# Substitutions in a helical minibinder against a TusA family sulfurtransferase

The surface covered by this minibinder consisted of a helical stretch and the loop leading into it, on a TusA family sulfurtransferase from Pseudoalteromonas. It offered backbone groups for hydrogen bonding at one end, small nonpolar side chains in the middle, and a tryptophan flanked by basic residues at the other end.

Target sequence: MTELCSGPEPKSVHDLRGLTCPALFVQFKWRLKHHNYTLGRLKLLLNQAQDLTDITHYLDGVAVKYRIIELENGEMYLEIADV

Starting binder, 65 residues: SPAAKAARVFRRFAERTKGRLKNEKDLEAVLDLAEQMSAEEMVEAMEDMFGGGAEELKRLANEDD

Here is the predicted structure of the unmutated complex.
């Protein structure tokens, strides 16, 4: 029974799959604001089908750099290095 | 309570955005987060999403209910 990123302590990877806006955006914003970037990049696990329009629009508007890493299983990571 | 206030702000905003409480997972995630999140922080997130115009939500966040 081995789980990746299963520790209760601060983590860099958060599972936001299945959420829709506005709940999705609220989770995103909270993690963006409260992530400890000395631990590394913030990684948000998402489905490629999720509507990220509000999220990317916000990140573009505040000029925060991000990367989208597409996975073979129809999932993706949204990575943010520093705000 | 602070968590109840944050949840109320979220619910009001969800109703304004076409009643987008589409599934129980969304609600559970927000209620869980509301125990860590102030109503003011919820308003800020909604303002960021909506692009402004959250004056009613700011009023709700300042109420002592």
């Amino acid at each position: 029974m081995t789980e990746l990123c299963s520790g209760p302590e601060p983590k860099s990877v958060h599972d936001l799959r299945g959420l829709t806006c506005p709940a999705l955006f609220v989770q995103f914003k909270w993690r963006l604001k409260h992530h400890n970037y000395t631990l590394g990049r913030l990684k948000l696990l998402l489905n490629q089908a999720q509507d990220l329009t509000d999220i990317t629009h916000y990140l573009d508007g505040v000029a925060v750099k991000y990367r989208i890493i597409e996975l073979e299983n129809g999932e993706m990571y949204l990575e943010i290095a520093d705000v | 309570s602070p968590a109840a206030k944050a949840a109320r702000v979220f619910r009001r905003f969800a109703e304004r955005t076409k009643g987008r409480l589409k599934n129980e997972k969304d609600l559970e995630a927000v209620l869980d987060l509301a125990e860590q999140m102030s109503a003011e922080e919820m308003v800020e997130a909604m303002e960021d999403m909506f692009g402004g115009g959250a004056e009613e939500l700011k009023r709700l966040a300042n109420e002592d209910d």

The binder's first helix lay against target Pro22, its second ran from target Gly18 to Trp30, and its third reached target Lys29 and Lys33. All structures were predicted, and every outcome was inferred from them without measurement. Each trial altered the incumbent, the best design so far, and substitutions always refer to binder positions.

## Trial 1: Ala29Glu + Asp48Asn

Ala29 touched target Leu19 and Gln27, hydrogen bonding to the latter through its backbone. Asp48 formed a salt bridge with target Lys29 and touched Phe25 and Tyr58. The variant ranked worse and could not be placed confidently on the target. Losing the salt bridge or crowding a small site with glutamate could each have been responsible.

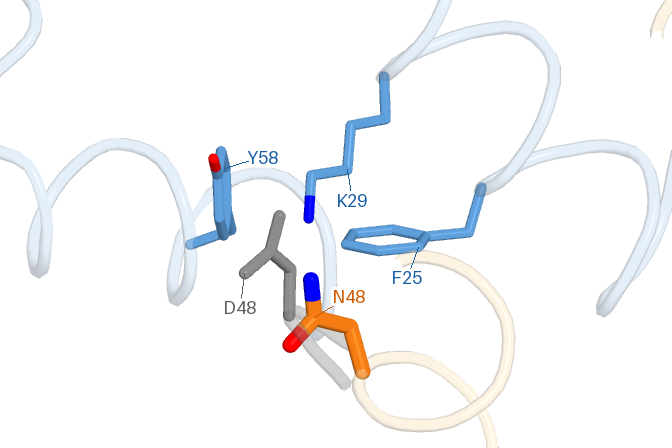
Asp48Asn beside target Phe25, Lys29 and Tyr58, with the old side chain gray, the new one orange and target residues blue. The close-ups each come from a single predicted structure, whose polar contacts are dashed; the text goes by what most predictions agree on, which may be fewer bonds.

## Trial 2: Phe10Tyr

Phe10 rested against target Pro22, Ala23 and Val26. The ranking was essentially unchanged, and the starting design remained the incumbent. Tyr10 still touched target Pro22 and Ala23, though not Val26, so the added hydroxyl appeared tolerable but of no benefit.

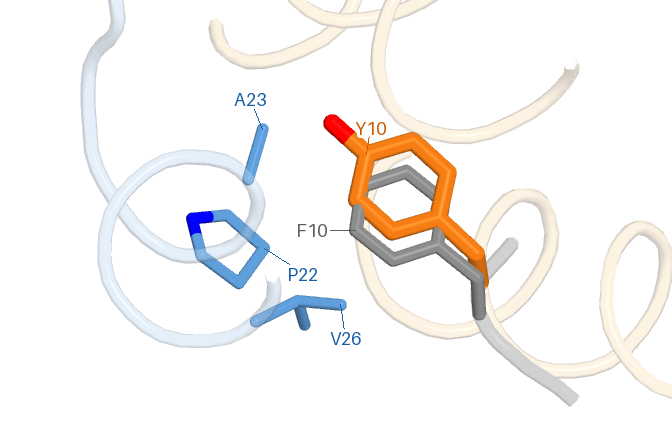
Phe10Tyr with target Pro22, Ala23 and Val26.

## Trial 3: Val30Ala + Leu33Val

Val30 contacted target Ala23, while Leu33 spanned target Val26, Gln27 and Trp30. The pair was predicted to weaken binding, and no reliable pose emerged. Shortening both side chains probably left the nonpolar centre underpacked.

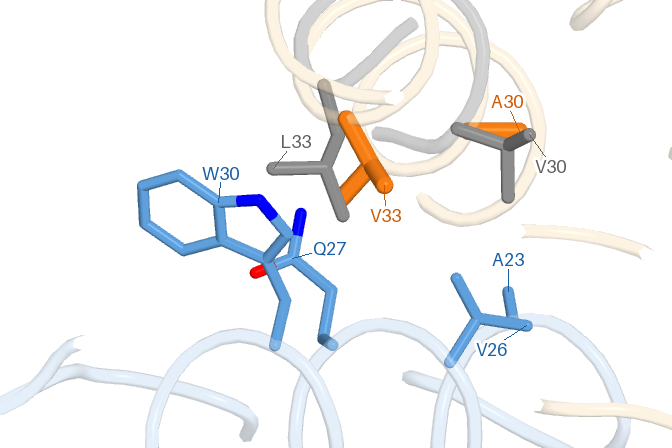
Val30Ala and Leu33Val with target Ala23, Val26, Gln27 and Trp30.

## Trial 4: Asp26Ile + Gln36Trp

Asp26 hydrogen bonded to the backbone and side chain of target Thr20, and Gln36 lay against target Trp30. The modelled interface deteriorated, leaving the binder's position uncertain. Isoleucine cannot make those hydrogen bonds, a plausible cause, although the bulk of Trp36 may also have mattered.

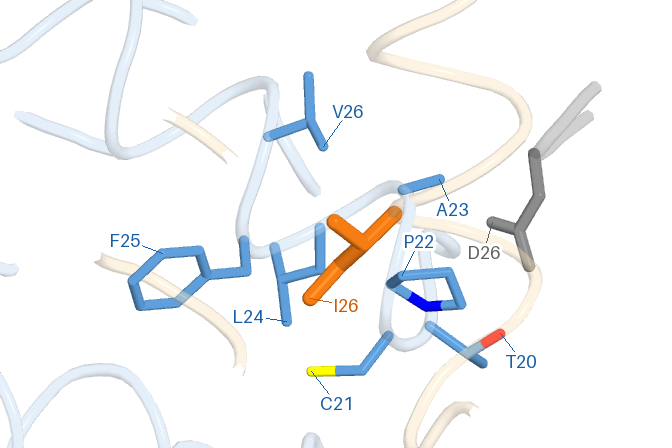
Asp26Ile laid onto the earlier pose, with target residues Thr20 through Val26.

## Trial 5: Met37Tyr

Met37, in the loop between the second and third helices, touched target Val26 and Trp30. Tyrosine ranked worse and gave no dependable pose. Its rigid ring may have fitted poorly where a flexible aliphatic chain had been.

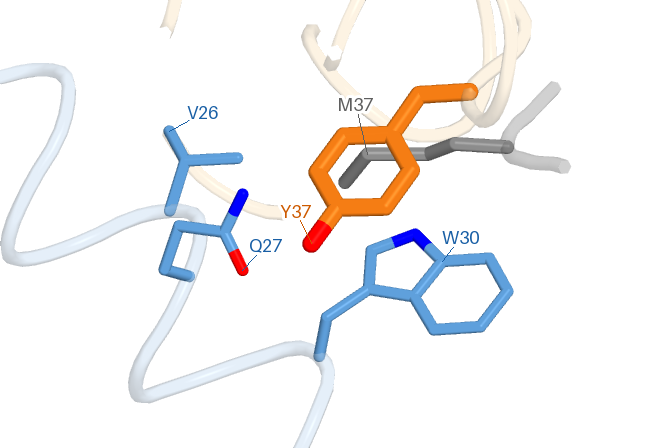
Met37Tyr near target Val26, Gln27 and Trp30.

## Trial 6: Gln36Trp + Glu41Tyr

Gln36 and Glu41 met target Trp30 from the second and third helices, respectively. Predicted binding weakened, and the complex was too uncertain for contacts to be assigned. The space around target Trp30 may not have accommodated two more aromatic side chains.

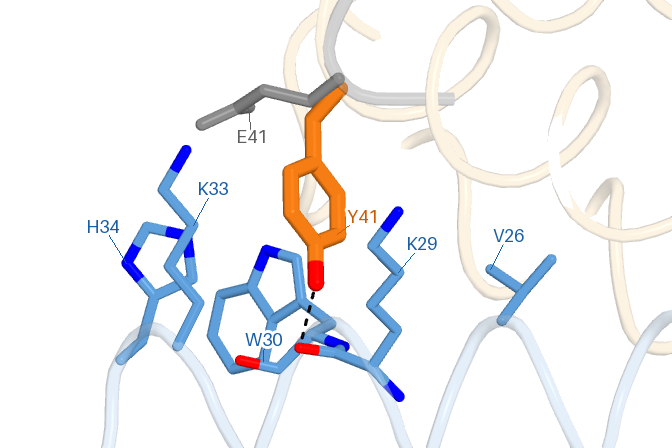
Glu41Tyr with target Lys29, Trp30, Lys33 and His34.

## Trial 7: Glu41Phe

Here Glu41, the neighbour of target Trp30, was replaced alone. The design ranked worse, with no well-defined placement. Both phenylalanine and tyrosine add bulk and remove a negative charge near target Lys29 and Lys33, and either effect could have been costly.

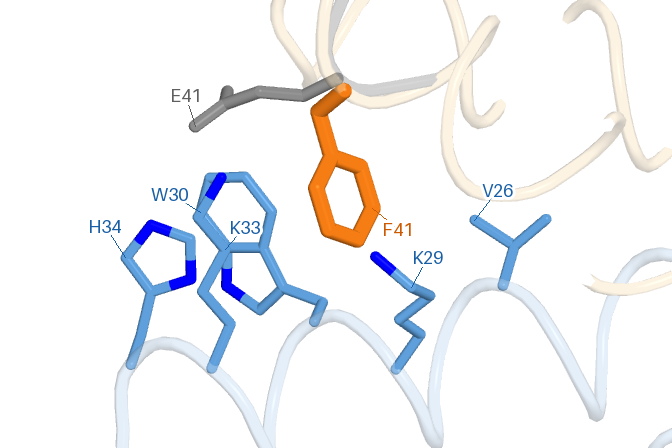
Glu41Phe with target Lys29, Trp30, Lys33 and His34.

## Trial 8: Met37Leu

The loop methionine that touched target Val26 and Trp30 was exchanged for a shorter, branched residue. This design ranked far better and became the incumbent.

Leu37 retained only the contact with target Trp30, and the binder shifted. Binder Leu21 now met target Pro22 and binder Met49 reached target Val26, while binder Phe10 and Phe13 lost their contacts with that proline. Since position 37 itself gained no partner, the benefit probably came from a better seating of the whole binder in this sequence background.

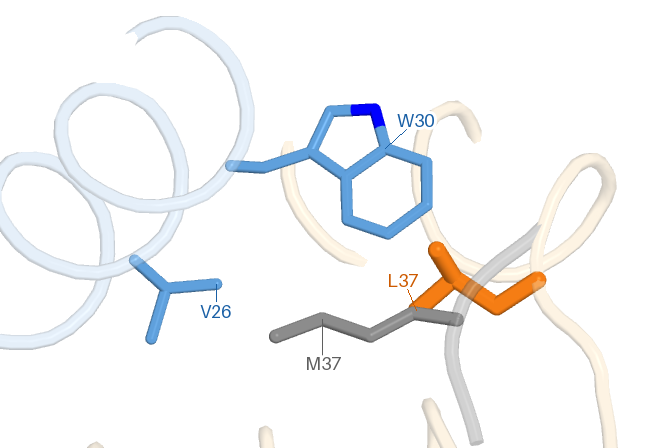
Met37Leu beside target Val26 and Trp30.

## Trial 9: Ala29Ser + Met42Ile

In the new incumbent, Ala29 touched target Leu19 and kept its backbone hydrogen bond to target Gln27, whereas Met42 had no persistent target contact. The modelled interface deteriorated sharply, and no pose could be trusted. A β-branched isoleucine might have disturbed the third helix, but its effect could not be separated from that of serine.

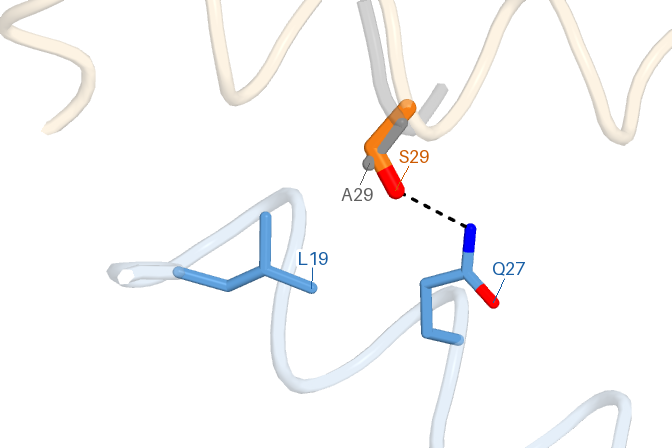
Ala29Ser with target Leu19 and Gln27.

## Trial 10: Lys25Arg + Leu33Glu

Lys25 hydrogen bonded to the backbone of target Arg17 and lay along Gly18 and Leu19. Leu33 covered target Val26, Gln27 and Trp30. Binding was predicted to weaken greatly, and the binder found no clear position. Placing a carboxylate in the nonpolar centre seemed a likelier cause than exchanging one basic residue for another.

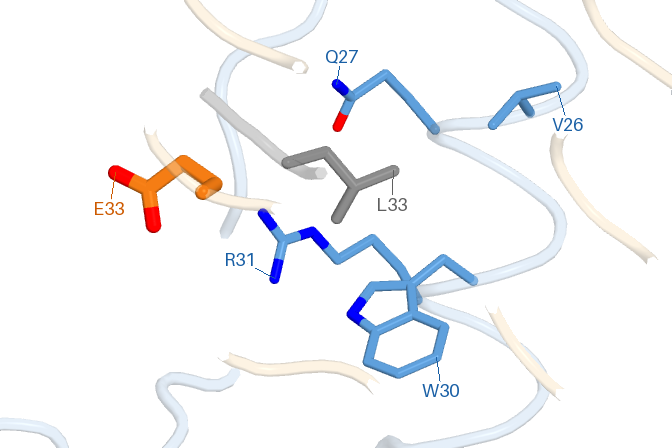
Leu33Glu superimposed on the earlier pose, with target Val26, Gln27, Trp30 and Arg31.

## Trial 11: Asp26Asn + Leu33Asn

Asp26 supplied the hydrogen bonds to target Thr20, and Leu33 the packing between target Val26 and Trp30. The variant ranked far worse, without a credible pose. Asparagine is a weaker hydrogen bond acceptor than aspartate and much more polar than leucine, so both sites may have suffered.

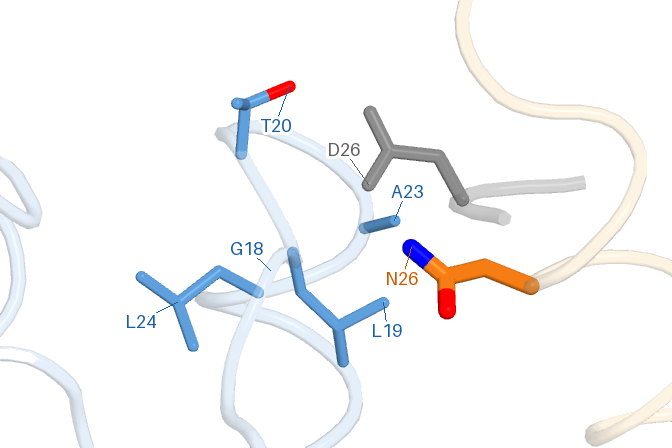
Asp26Asn laid onto the earlier pose, near target Leu19, Thr20 and Ala23.

## Trial 12: Ala29Gln + Leu37Phe

Ala29 sat against target Leu19 and Leu37 against target Trp30. With both enlarged, the modelled interface deteriorated greatly.

In a shifted pose, Gln29 hydrogen bonded to the backbone of target Gly18 and Thr20, and Phe37 touched target Val26, Gln27 and Trp30. However, binder Lys25 and Asp26 lost their hydrogen bonds to the target backbone. The larger residues apparently made new contacts at the expense of more valuable ones.

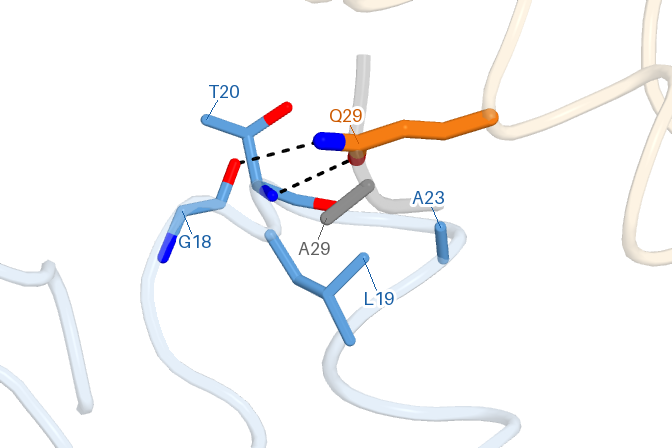
Ala29Gln with target Gly18, Leu19, Thr20 and Ala23, the old binder laid onto the new pose.

## Trial 13: Val30Gln + Leu33Tyr

Val30 faced target Ala23, next to the patch of target Val26, Gln27 and Trp30 under binder Leu33. The design ranked far worse, and its docking was unresolved. Larger, more polar residues had now fared badly here, as had smaller ones, suggesting a need for a close aliphatic fit.

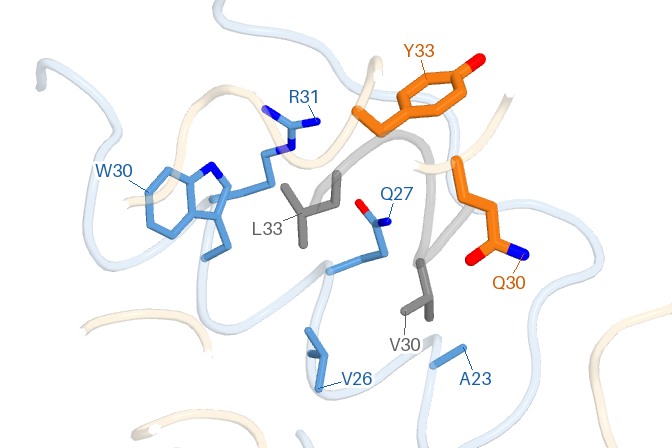
Val30Gln and Leu33Tyr overlaid on the earlier pose, with target Ala23, Val26, Gln27 and Trp30.

## Trial 14: Val30Gln + Asp48Trp

Val30 touched target Ala23, and Asp48 paired with target Lys29. Much weaker binding was predicted, with no reliable arrangement of the complex. Tryptophan cannot form the salt bridge, but Gln30, shared with the previous trial, could equally have explained the decline.

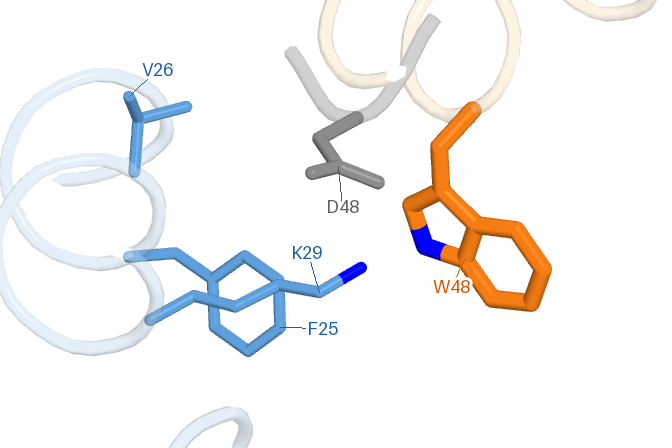
Asp48Trp laid onto the earlier pose, with target Phe25, Val26 and Lys29.

## Trial 15: Glu24Pro + Ala29Ser

Glu24, near the start of the second helix, made no lasting target contact. Ala29 touched target Leu19 and bonded through its backbone to target Gln27. The modelled interface improved, and both substitutions joined Leu37 in the incumbent.

Ser29 kept those interactions and added packing and a side-chain hydrogen bond to target Gln27. Binder Glu41 also gained a hydrogen bond to target His34. Serine offers a hydroxyl with little extra bulk, and proline can stabilize a helix's first turn, so either could have helped. The contrast with trial 9 suggested that Ile42 had been harmful or that Ser29 needed Pro24.

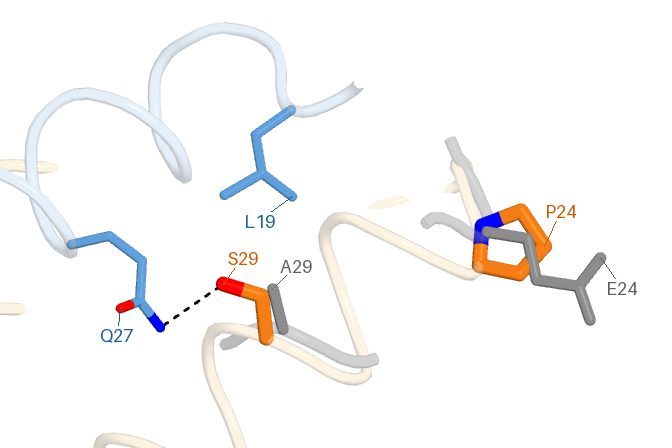
Glu24Pro and Ala29Ser, with target Leu19 and Gln27.

## Trial 16: Gln36Glu + Leu37Met

Gln36 only grazed target Arg31 and His34, while Leu37 contacted target Trp30. The pair ranked far worse. Both new residues touched target Trp30, and Met37 also reached target Val26, but the binder moved. Its Leu21 left target Pro22 and its Glu41 lost the bond to target His34, losses that may have outweighed the new contacts.

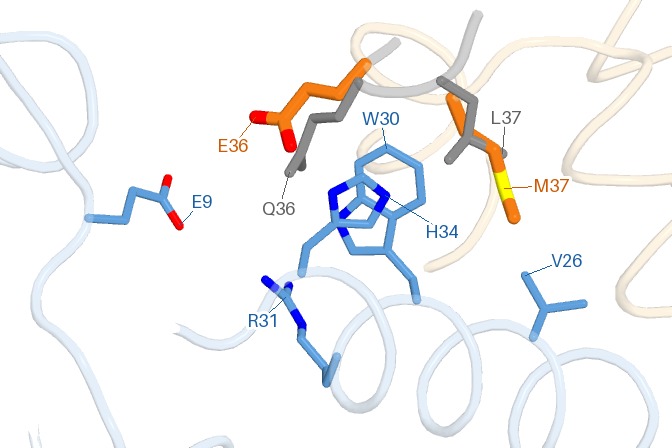
Gln36Glu and Leu37Met with target Glu9, Val26, Trp30, Arg31 and His34.

## Trial 17: Glu28Asp + Gln36Glu

Glu28 had no regular partner on the target, and Gln36 lay at the fringe near target Arg31 and His34. Predicted binding fell steeply, and the pose became uncertain. The contacts did not explain this. Glu36, common to two large declines, was a suspect, although aspartate's low helix propensity might have contributed.

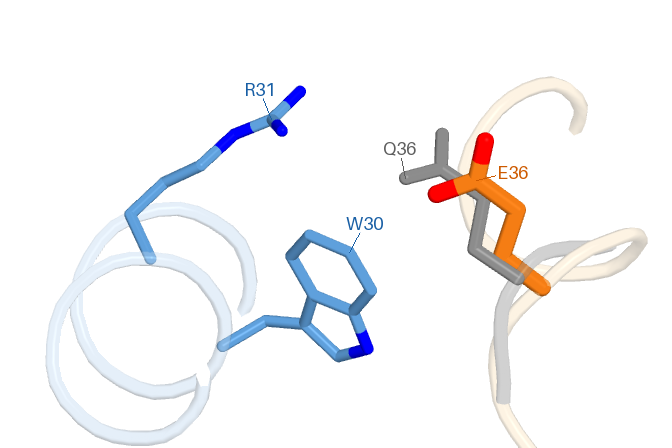
Gln36Glu beside target Trp30 and Arg31.

## Trial 18: Gly19Lys + Leu37Met

Gly19, in the first helix, made no consistent target contact, and Leu37 rested on target Trp30. The combination was predicted to strengthen binding and became the incumbent.

Lys19 did not engage the target, and Met37 touched target Trp30 as leucine had. Binder Gln36 gained contact with target Trp30, and binder Ala45 with target Val26. Replacing glycine may have steadied the helix, though its effect was not isolated. Alongside trials 8 and 16, this suggested that the choice between leucine and methionine depended on the surrounding sequence.

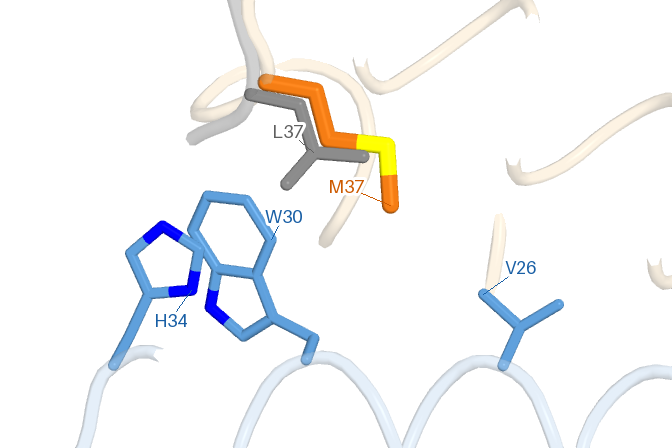
Leu37Met with target Val26, Trp30 and His34.

## Trial 19: Thr17Ala + Arg20Tyr

Neither Thr17 nor Arg20, both in the binder's first helix, maintained contact with the target. The variant ranked worse, and the incumbent was retained. The new residues made no stable target contacts either, so the interface offered no explanation.

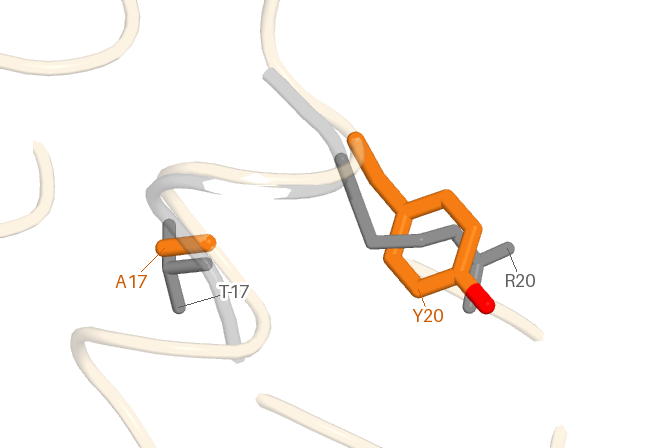
Thr17Ala and Arg20Tyr, with no target residue close enough to be drawn.

## Gly19Lys + Glu24Pro + Ala29Ser

The best design overall came from trial 18. It ranked far better than the start and had a confidently predicted interface. Position 37 had returned to methionine, leaving three net substitutions.

Final sequence: SPAAKAARVFRRFAERTKKRLKNPKDLESVLDLAEQMSAEEMVEAMEDMFGGGAEELKRLANEDD

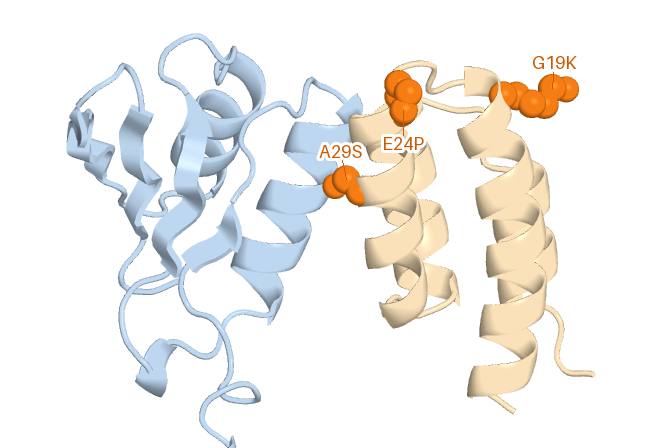
The final complex, with the target pale blue, the binder pale orange and side chains that differ from the start as orange spheres.

The predictions favored an aliphatic centre with polar anchors on either side. In the centre, binder Val30 and Leu33 covered target Ala23, Val26 and Trp30, supported by binder Leu21 and Met49 at target Pro22. Position 37 suited leucine or methionine, depending on context.

On one side, binder Lys25 and Asp26 hydrogen bonded to the target loop, and a small residue at position 29, serine in the best design, engaged target Gln27. On the other, acidic side chains were retained: binder Glu41 bonded to target His34, while binder Glu44 and Asp48 paired with the target's lysines.

The predictions disfavored aromatic residues at positions 37 and 41. On the less direct evidence of paired substitutions, they also argued against shrinking positions 30 and 33 or making them polar, lengthening position 29 to glutamine or glutamate, removing the aspartates at 26 and 48, and placing glutamate or tryptophan at 36.